Researcher: How does a binder grip a site where exposed loop backbone and small hydrophobic patches lie among charged side chains? That is the problem posed by this MIP18 family-like domain-containing protein from Pseudomonadota.

The target is: MPTDAPPLDAPRFAYTGDAALEPEVLRALRRVVDPEMAVSIVELGLVYAVAVADDAVHARITMTSPACPVTELIVEDVVHELGKALDRSVEVEVVWDPPWTPERMSERARKALEGE

The starting minibinder is: QALRRRYASRMAAALERGRRAPKRVQLRELYRAFVRLVLEFVERGEMTPRIRRILRELFREAMAIVAAQ

In silico complex, binder last:
Amino acid sequence: MPTDAPPLDAPRFAYTGDAALEPEVLRALRRVVDPEMAVSIVELGLVYAVAVADDAVHARITMTSPACPVTELIVEDVVHELGKALDRSVEVEVVWDPPWTPERMSERARKALEGE
Amino acid sequence: QALRRRYASRMAAALERGRRAPKRVQLRELYRAFVRLVLEFVERGEMTPRIRRILRELFREAMAIVAAQ
């Protein structure tokens, strides 16, 4: 179904924790959109890792550039969506190593941005 | 035209609700209105490269409005 198509070759983020919760984490993060691209941060490959503990979730994400003016908005939305999905405290770390490159985007995201 | 009007209407409503709020809160409201619209197009299977370009332009315009005042 089109509403649940998996990313074909997007870098999958590292997931640690209760495997039953991974689909909820993925659904929550798919709702977070980079407004400069109008594409989900999952499809862009901006999520590097998520660790879910009993009382907290920790997410490591990156941005398309260090000068991204919307970094704080995206971080706040990650906190909001994961907090809503998992009902526990959320910590977000923005990392720059490894640097993001366009090759991290899913095939679907690449085609969406290269459209005419 | 309908897309620009639809987002402009949501943007105006968000600015009205946040008029007394700090700029950061106003930007958060505008961002959430934008994200809702993007997700609506994706969920309905209606997103196209043209619609995506228009939405990106509208968000940049909204950011500029808040930055100016």

Modeller: Every structure here is predicted and every binding outcome inferred from it, with nothing measured. Each design makes changes to the best binder so far, the incumbent, and is compared with it.

Researcher: Evaluate the effect of R20G with P49A on affinity.

Modeller: The binder's R20, in a loop, has no stable contact, while P49 in helix 3 rests on target G115. Predicted affinity increases, and both changes carry forward. A49 only grazes target A112 and G20 makes no lasting contact, so the contacts don't explain the gain.

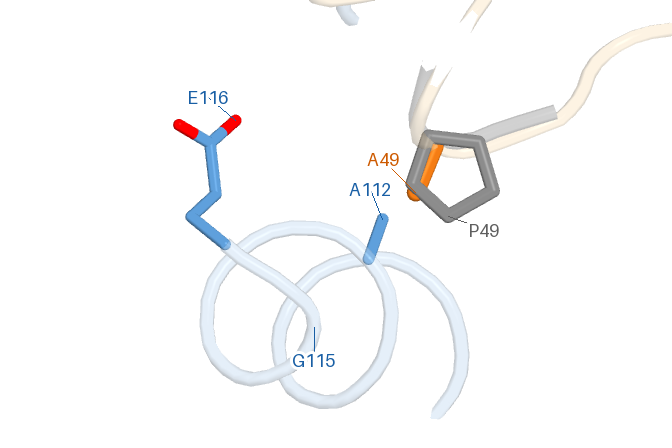
P49A is shown with the old side chain gray, the new one orange, and target A112, G115 and E116 blue. Dashes in these pictures mark polar contacts in a single prediction; the description keeps to bonds found in a majority of the models.

Researcher: If Y31G were adopted, would it be worth keeping?

Modeller: Y31, in binder helix 2, lies against target P35, L73 and D77, and hydrogen-bonds to D77 and the V33 backbone. No, predicted binding declines sharply. Glycine scarcely reaches target P35 and L73. New contacts elsewhere apparently cannot replace a ring that spans the target's loop and helix with both packing and hydrogen bonds.

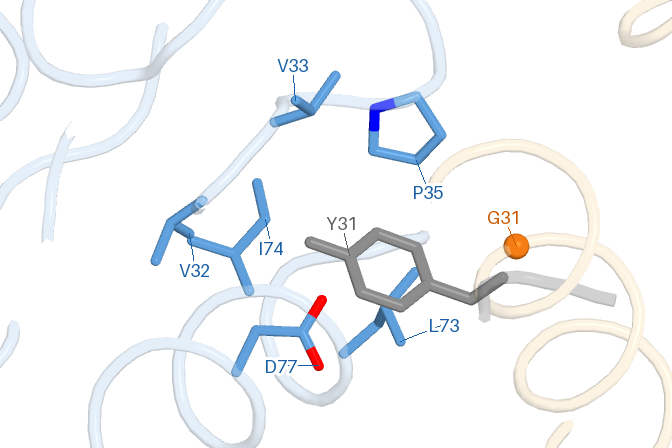
Y31G is shown with target V33, P35, L73 and D77.

Researcher: Does the R28K, L39Y variant lose affinity?

Modeller: In helix 2, R28 forms a salt bridge with target E76, and L39 leans on target R31. Yes, affinity is predicted to fall. The tyrosine hydrogen-bonds to the backbone of target R30 and R31, but K28 loses the bridge, as does binder E43 with target R31, and binder V38 leaves target V33. The new bonds may not repay that disruption.

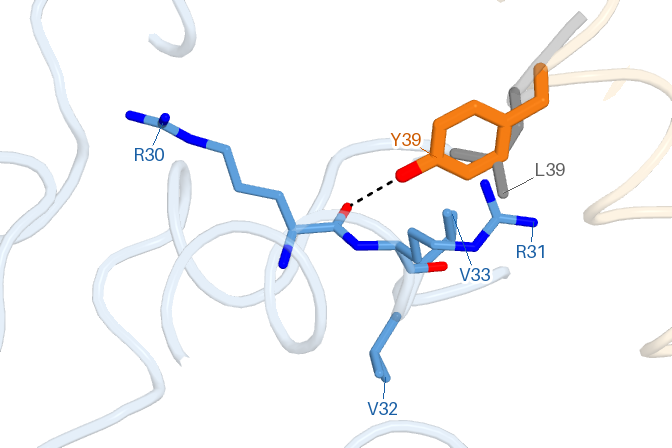
L39Y is shown with target R30, R31, V32 and V33.

Researcher: What does F59W do to affinity?

Modeller: F59, in helix 3, sits against target P35 and V70. Predicted affinity increases, making this the incumbent. Tryptophan keeps those partners and also reaches target E36, so its larger ring probably covers this patch more fully.

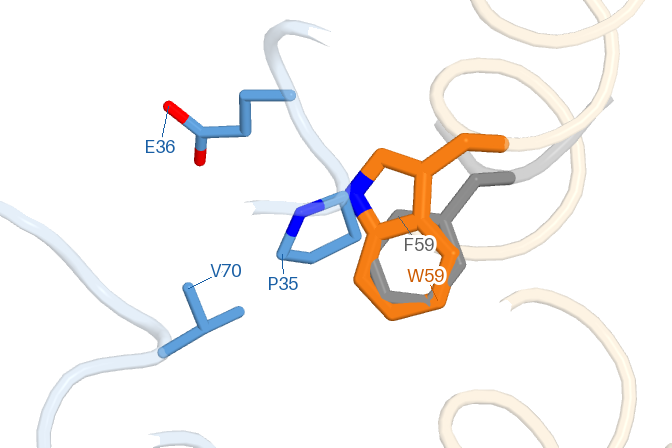
F59W is shown with target P35, E36 and V70.

Researcher: Would R52E with R56M be worth keeping?

Modeller: Both arginines reach from helix 3 to the target's loop. R52 hydrogen-bonds to its backbone at A38 and touches A38 and V39; R56 bonds to its backbone at E36 and touches M37 and A38. No, modelled binding declines. Both backbone bonds disappear, though M56 lies against target E36 and M37. E52 pairs with target R108 but approaches the target's E43, so repulsion may add to the cost.

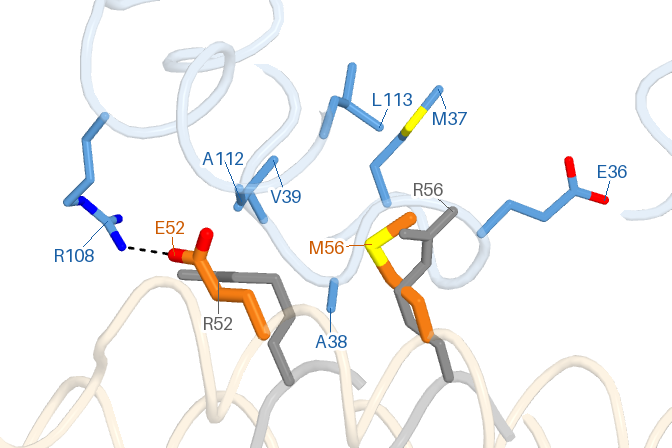
R52E and R56M are shown with target E36, M37, A38, V39 and R108.

Researcher: Does the design with L27Y, R52I and W59I lose affinity?

Modeller: L27, in helix 2, brushes target L73, R52 bonds to the target's A38 backbone, and W59 covers target P35, E36 and V70. Yes, the predicted loss is large. Y27 finds no stable partner, I52 offers only packing, and I59 hardly reaches target P35. The binder shifts and its Y31 loses its hydrogen bonds. Aliphatic side chains probably replace these helix 3 contacts poorly, though no single change can be blamed.

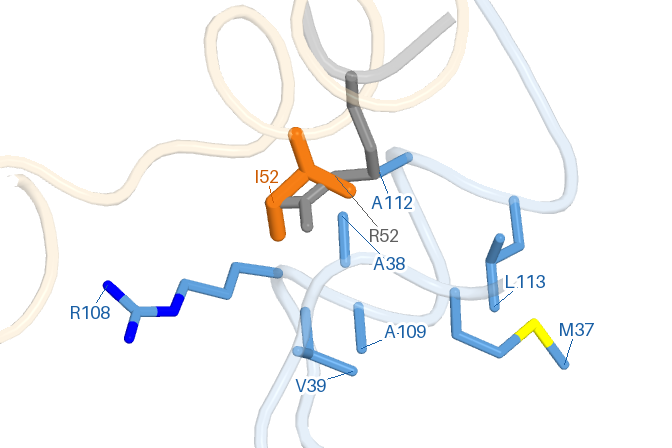
R52I is shown with target A38, V39, R108 and A112.

Researcher: Evaluate L39V together with R56A.

Modeller: L39 touches target R31 and V33, while R56 bonds to the target's E36 backbone and lies along M37 and A38. Computed affinity decreases greatly. The valine just skims target R31, and the alanine P35 and E36. Both seem too short to maintain the interface.

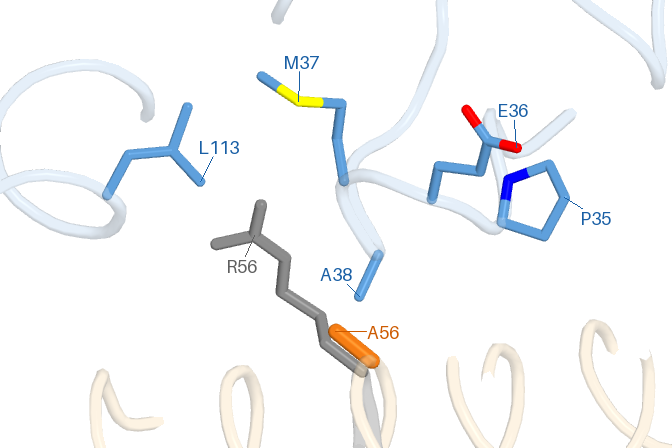
R56A is shown with target P35, E36, M37 and A38.

Researcher: If R52G and R56L were adopted, would they be worth keeping?

Modeller: These arginines hold the target backbone at A38 and E36, respectively. No, predicted binding declines steeply. The binder cannot be placed reliably, so its new contacts are unknown. Neither replacement has a side chain that donates hydrogen bonds, which plausibly leaves helix 3 unanchored.

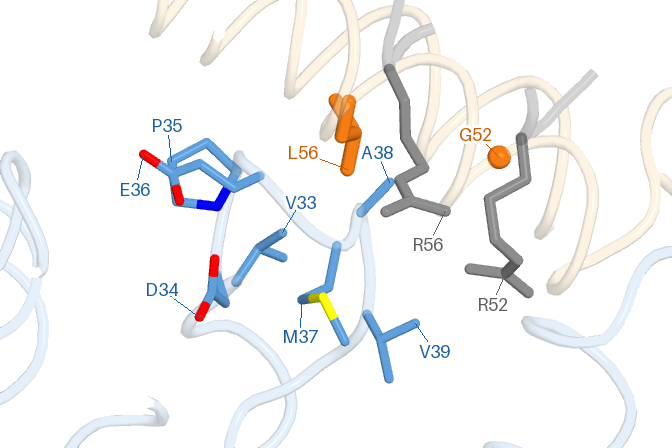
R56L and R52G are overlaid on the incumbent's pose, with target E36, M37, A38 and V39.

Researcher: Does R28K with F34Y cost affinity?

Modeller: R28 pairs with target E76, and F34, in helix 2, rests on target P35 and A38. No, predicted affinity is preserved, and the incumbent stays. K28 keeps the salt bridge this time. Y34 gains a hydrogen bond to the target's P35 backbone but leaves A38, perhaps an even trade.

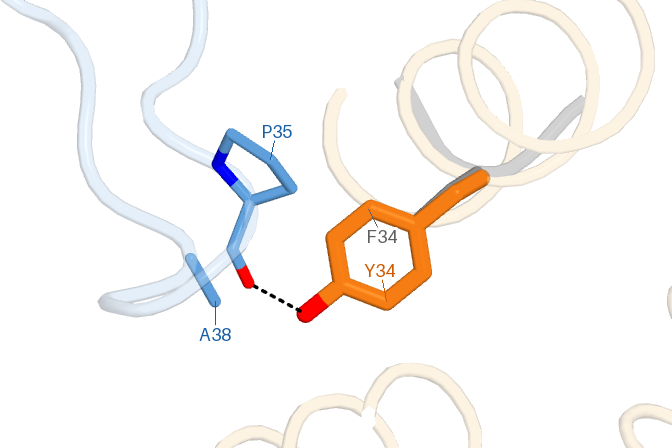
F34Y is shown with target P35 and A38.

Researcher: How does E43M affect affinity?

Modeller: The binder's E43, in helix 2, forms a salt bridge with target R31. No discernible effect is predicted, so the change is set aside. Methionine makes no lasting contact, while binder W59 gains a hydrogen bond to target E36. The bridge may be worth little, or its loss may be offset.

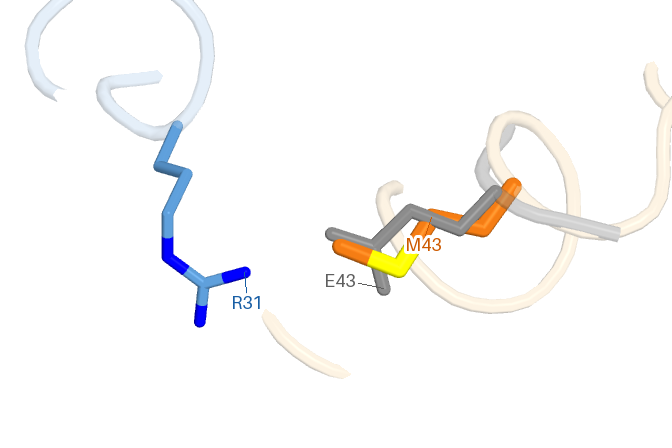
E43M is shown with target R31.

Researcher: Would F34L, V38L and E43D be worth adopting?

Modeller: Along helix 2, F34 touches target P35 and A38, V38 touches target V33 and A38, and E43 pairs with target R31. Not especially; modelled binding barely changes, and the incumbent remains. L34 still meets target P35, and L38 and D43 keep their predecessors' partners. Despite some rearrangement nearby, similar chemistry seems to suffice.

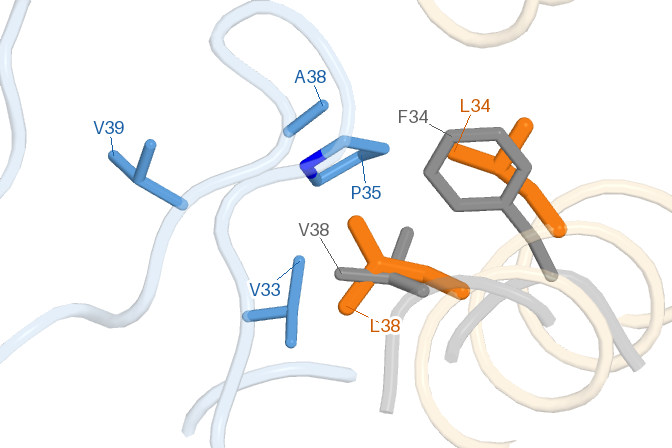
V38L and F34L are shown with target V33, P35, A38 and V39.

Researcher: Does the A8R variant lose affinity?

Modeller: A8, in helix 1, has no persistent target contact. No, affinity is expected to hold, leaving the incumbent in place. The arginine finds no partner either, presumably being too far from the interface.

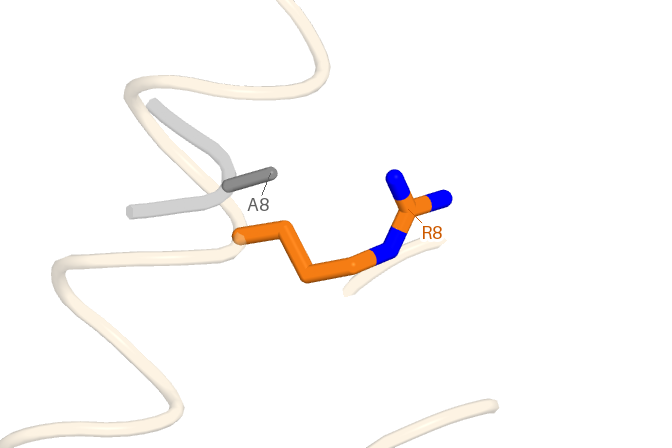
A8R is shown with no target residue near enough to draw.

Researcher: Evaluate the combination of F34Q, R36D and A49P.

Modeller: F34 rests on target P35 and A38, R36 in helix 2 has no stable partner, and A49 now touches target G115. Predicted affinity increases, and all three changes join the incumbent. Q34 hydrogen-bonds to the target's P35 backbone, D36 stays unengaged, and P49 grazes target A112 and G115. Binder Y31 trades its backbone bond from target V33 to L73 and reaches V70, while binder R32 pairs with target D77. This reseating may help, but the credit cannot be divided among the changes.

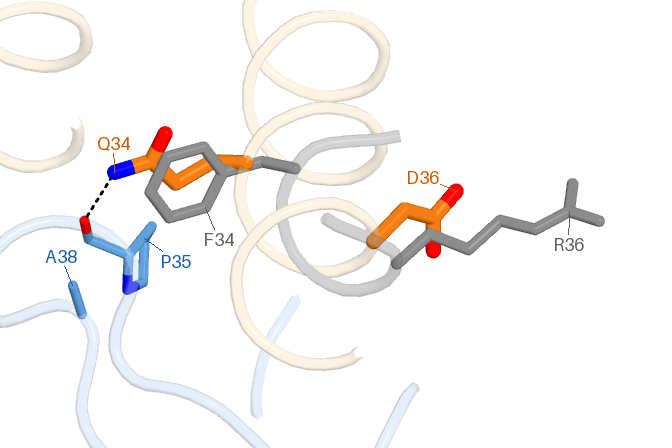
F34Q and R36D are shown with target P35 and A38.

Researcher: If E43N, R53N and R56E were adopted, would they be worth keeping?

Modeller: Binder E43 pairs with target R31, R53 in helix 3 brushes target E116, and R56 bonds to the target's E36 backbone while touching M37 and L113. No, predicted binding declines. The asparagines make only glancing contact, and binder R52 switches backbone partners. E56 puts negative charge beside target E36, a likely penalty even though binder R60 now pairs with that residue.

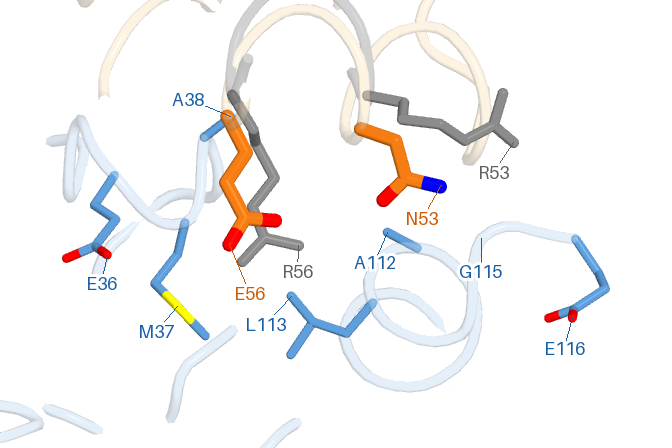
R56E and R53N are shown with target E36, M37, L113 and E116.

Researcher: Does R28Q with R53Q lose affinity?

Modeller: R28 touches target L73 and pairs with E76; R53 scarcely meets target E116. No, computed affinity is preserved, and the incumbent stands. Q28 stays on target L73 without the salt bridge, and Q53 has no regular partner, suggesting that neither charge is essential.

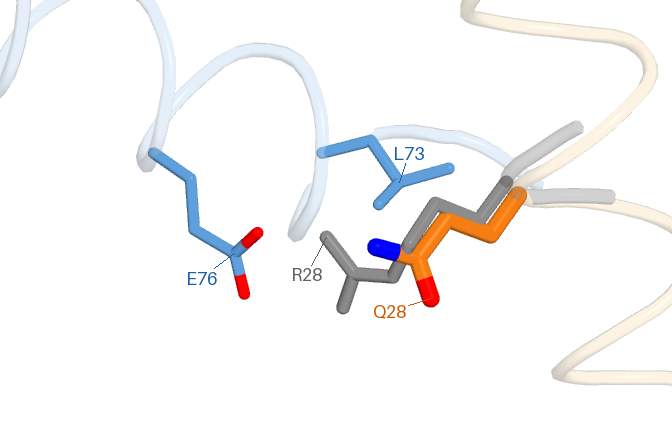
R28Q is shown with target L73 and E76.

Researcher: What is the effect of E43D, R53G and R56K?

Modeller: Again, binder E43 pairs with target R31, R53 skims target E116, and R56 holds the target's E36 backbone beside M37 and L113. Predicted affinity is essentially unchanged, so the incumbent stays. D43 keeps the bridge, and G53 is unengaged. K56 loses the backbone bond but retains the packing, so a long, positive side chain may matter more here than that particular bond.

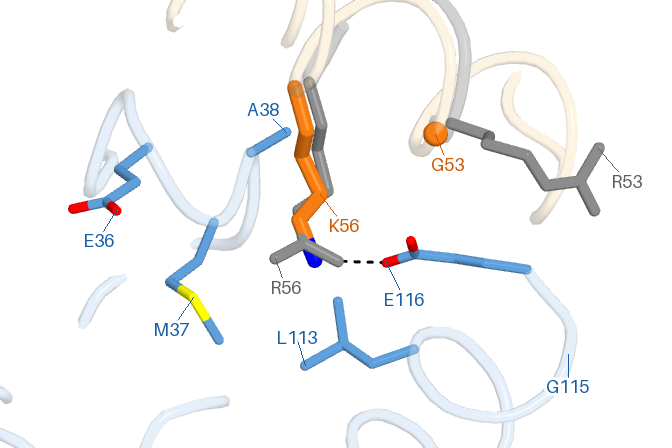
R56K and R53G are shown with target E36, M37, L113 and E116.

Researcher: Would Q34H, F41L and W59F be worth keeping?

Modeller: Q34 bonds to the target's P35 backbone, F41 in helix 2 has no stable target contact, and W59 covers target P35, E36 and V70. No, modelled binding declines sharply. H34 keeps the bond, but F59 retains only target P35, and binder Y31 loses target V70 and its bond to L73. The smaller ring at 59 probably contributes, consistent with F59W alone, though the other changes could also matter.

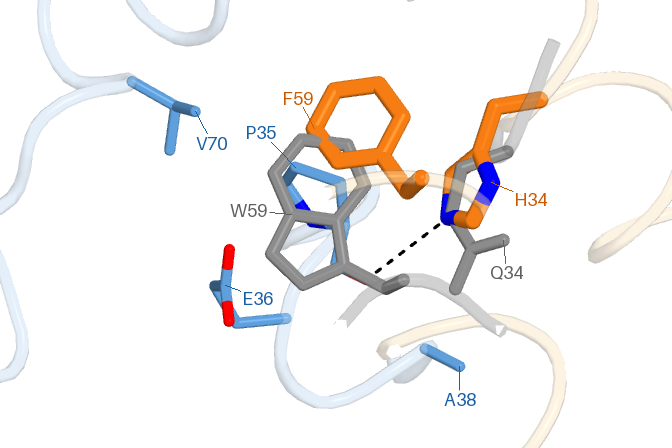
W59F and Q34H are shown with target P35, E36, A38 and V70.

Researcher: Which design is best overall?

Modeller: The incumbent carrying R20G, F34Q, R36D and F59W, with position 49 back at proline. It is predicted to bind far better than the start, and its interface is modelled with confidence.

Its sequence is: QALRRRYASRMAAALERGRGAPKRVQLRELYRAQVDLVLEFVERGEMTPRIRRILRELWREAMAIVAAQ

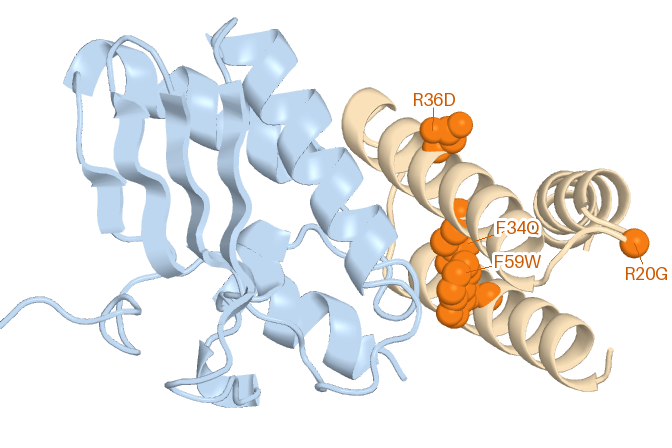
The final complex is shown with the target pale blue, the binder pale orange, and side chains that differ from the start as orange spheres.

Researcher: What does this target want from a binder?

Modeller: The predictions favor large aromatics around target P35 and V70: tyrosine at binder position 31, which also hydrogen-bonds to the target's helix, and tryptophan at 59. They favor long, positive side chains along the target's E36 to V39 loop, with arginine at 52 and arginine or lysine at 56, although those positions are only varied in combinations.

Aliphatic residues at binder positions 35, 38 and 39 cover target V33. Position 34 accepts several side chains that touch target P35, with glutamine in the best design, and the salt bridges from 28 and 43 each look dispensable. The predictions argue against stripping the ring from 31, shrinking 59, or putting acidic, tiny or purely hydrophobic residues at 52 and 56.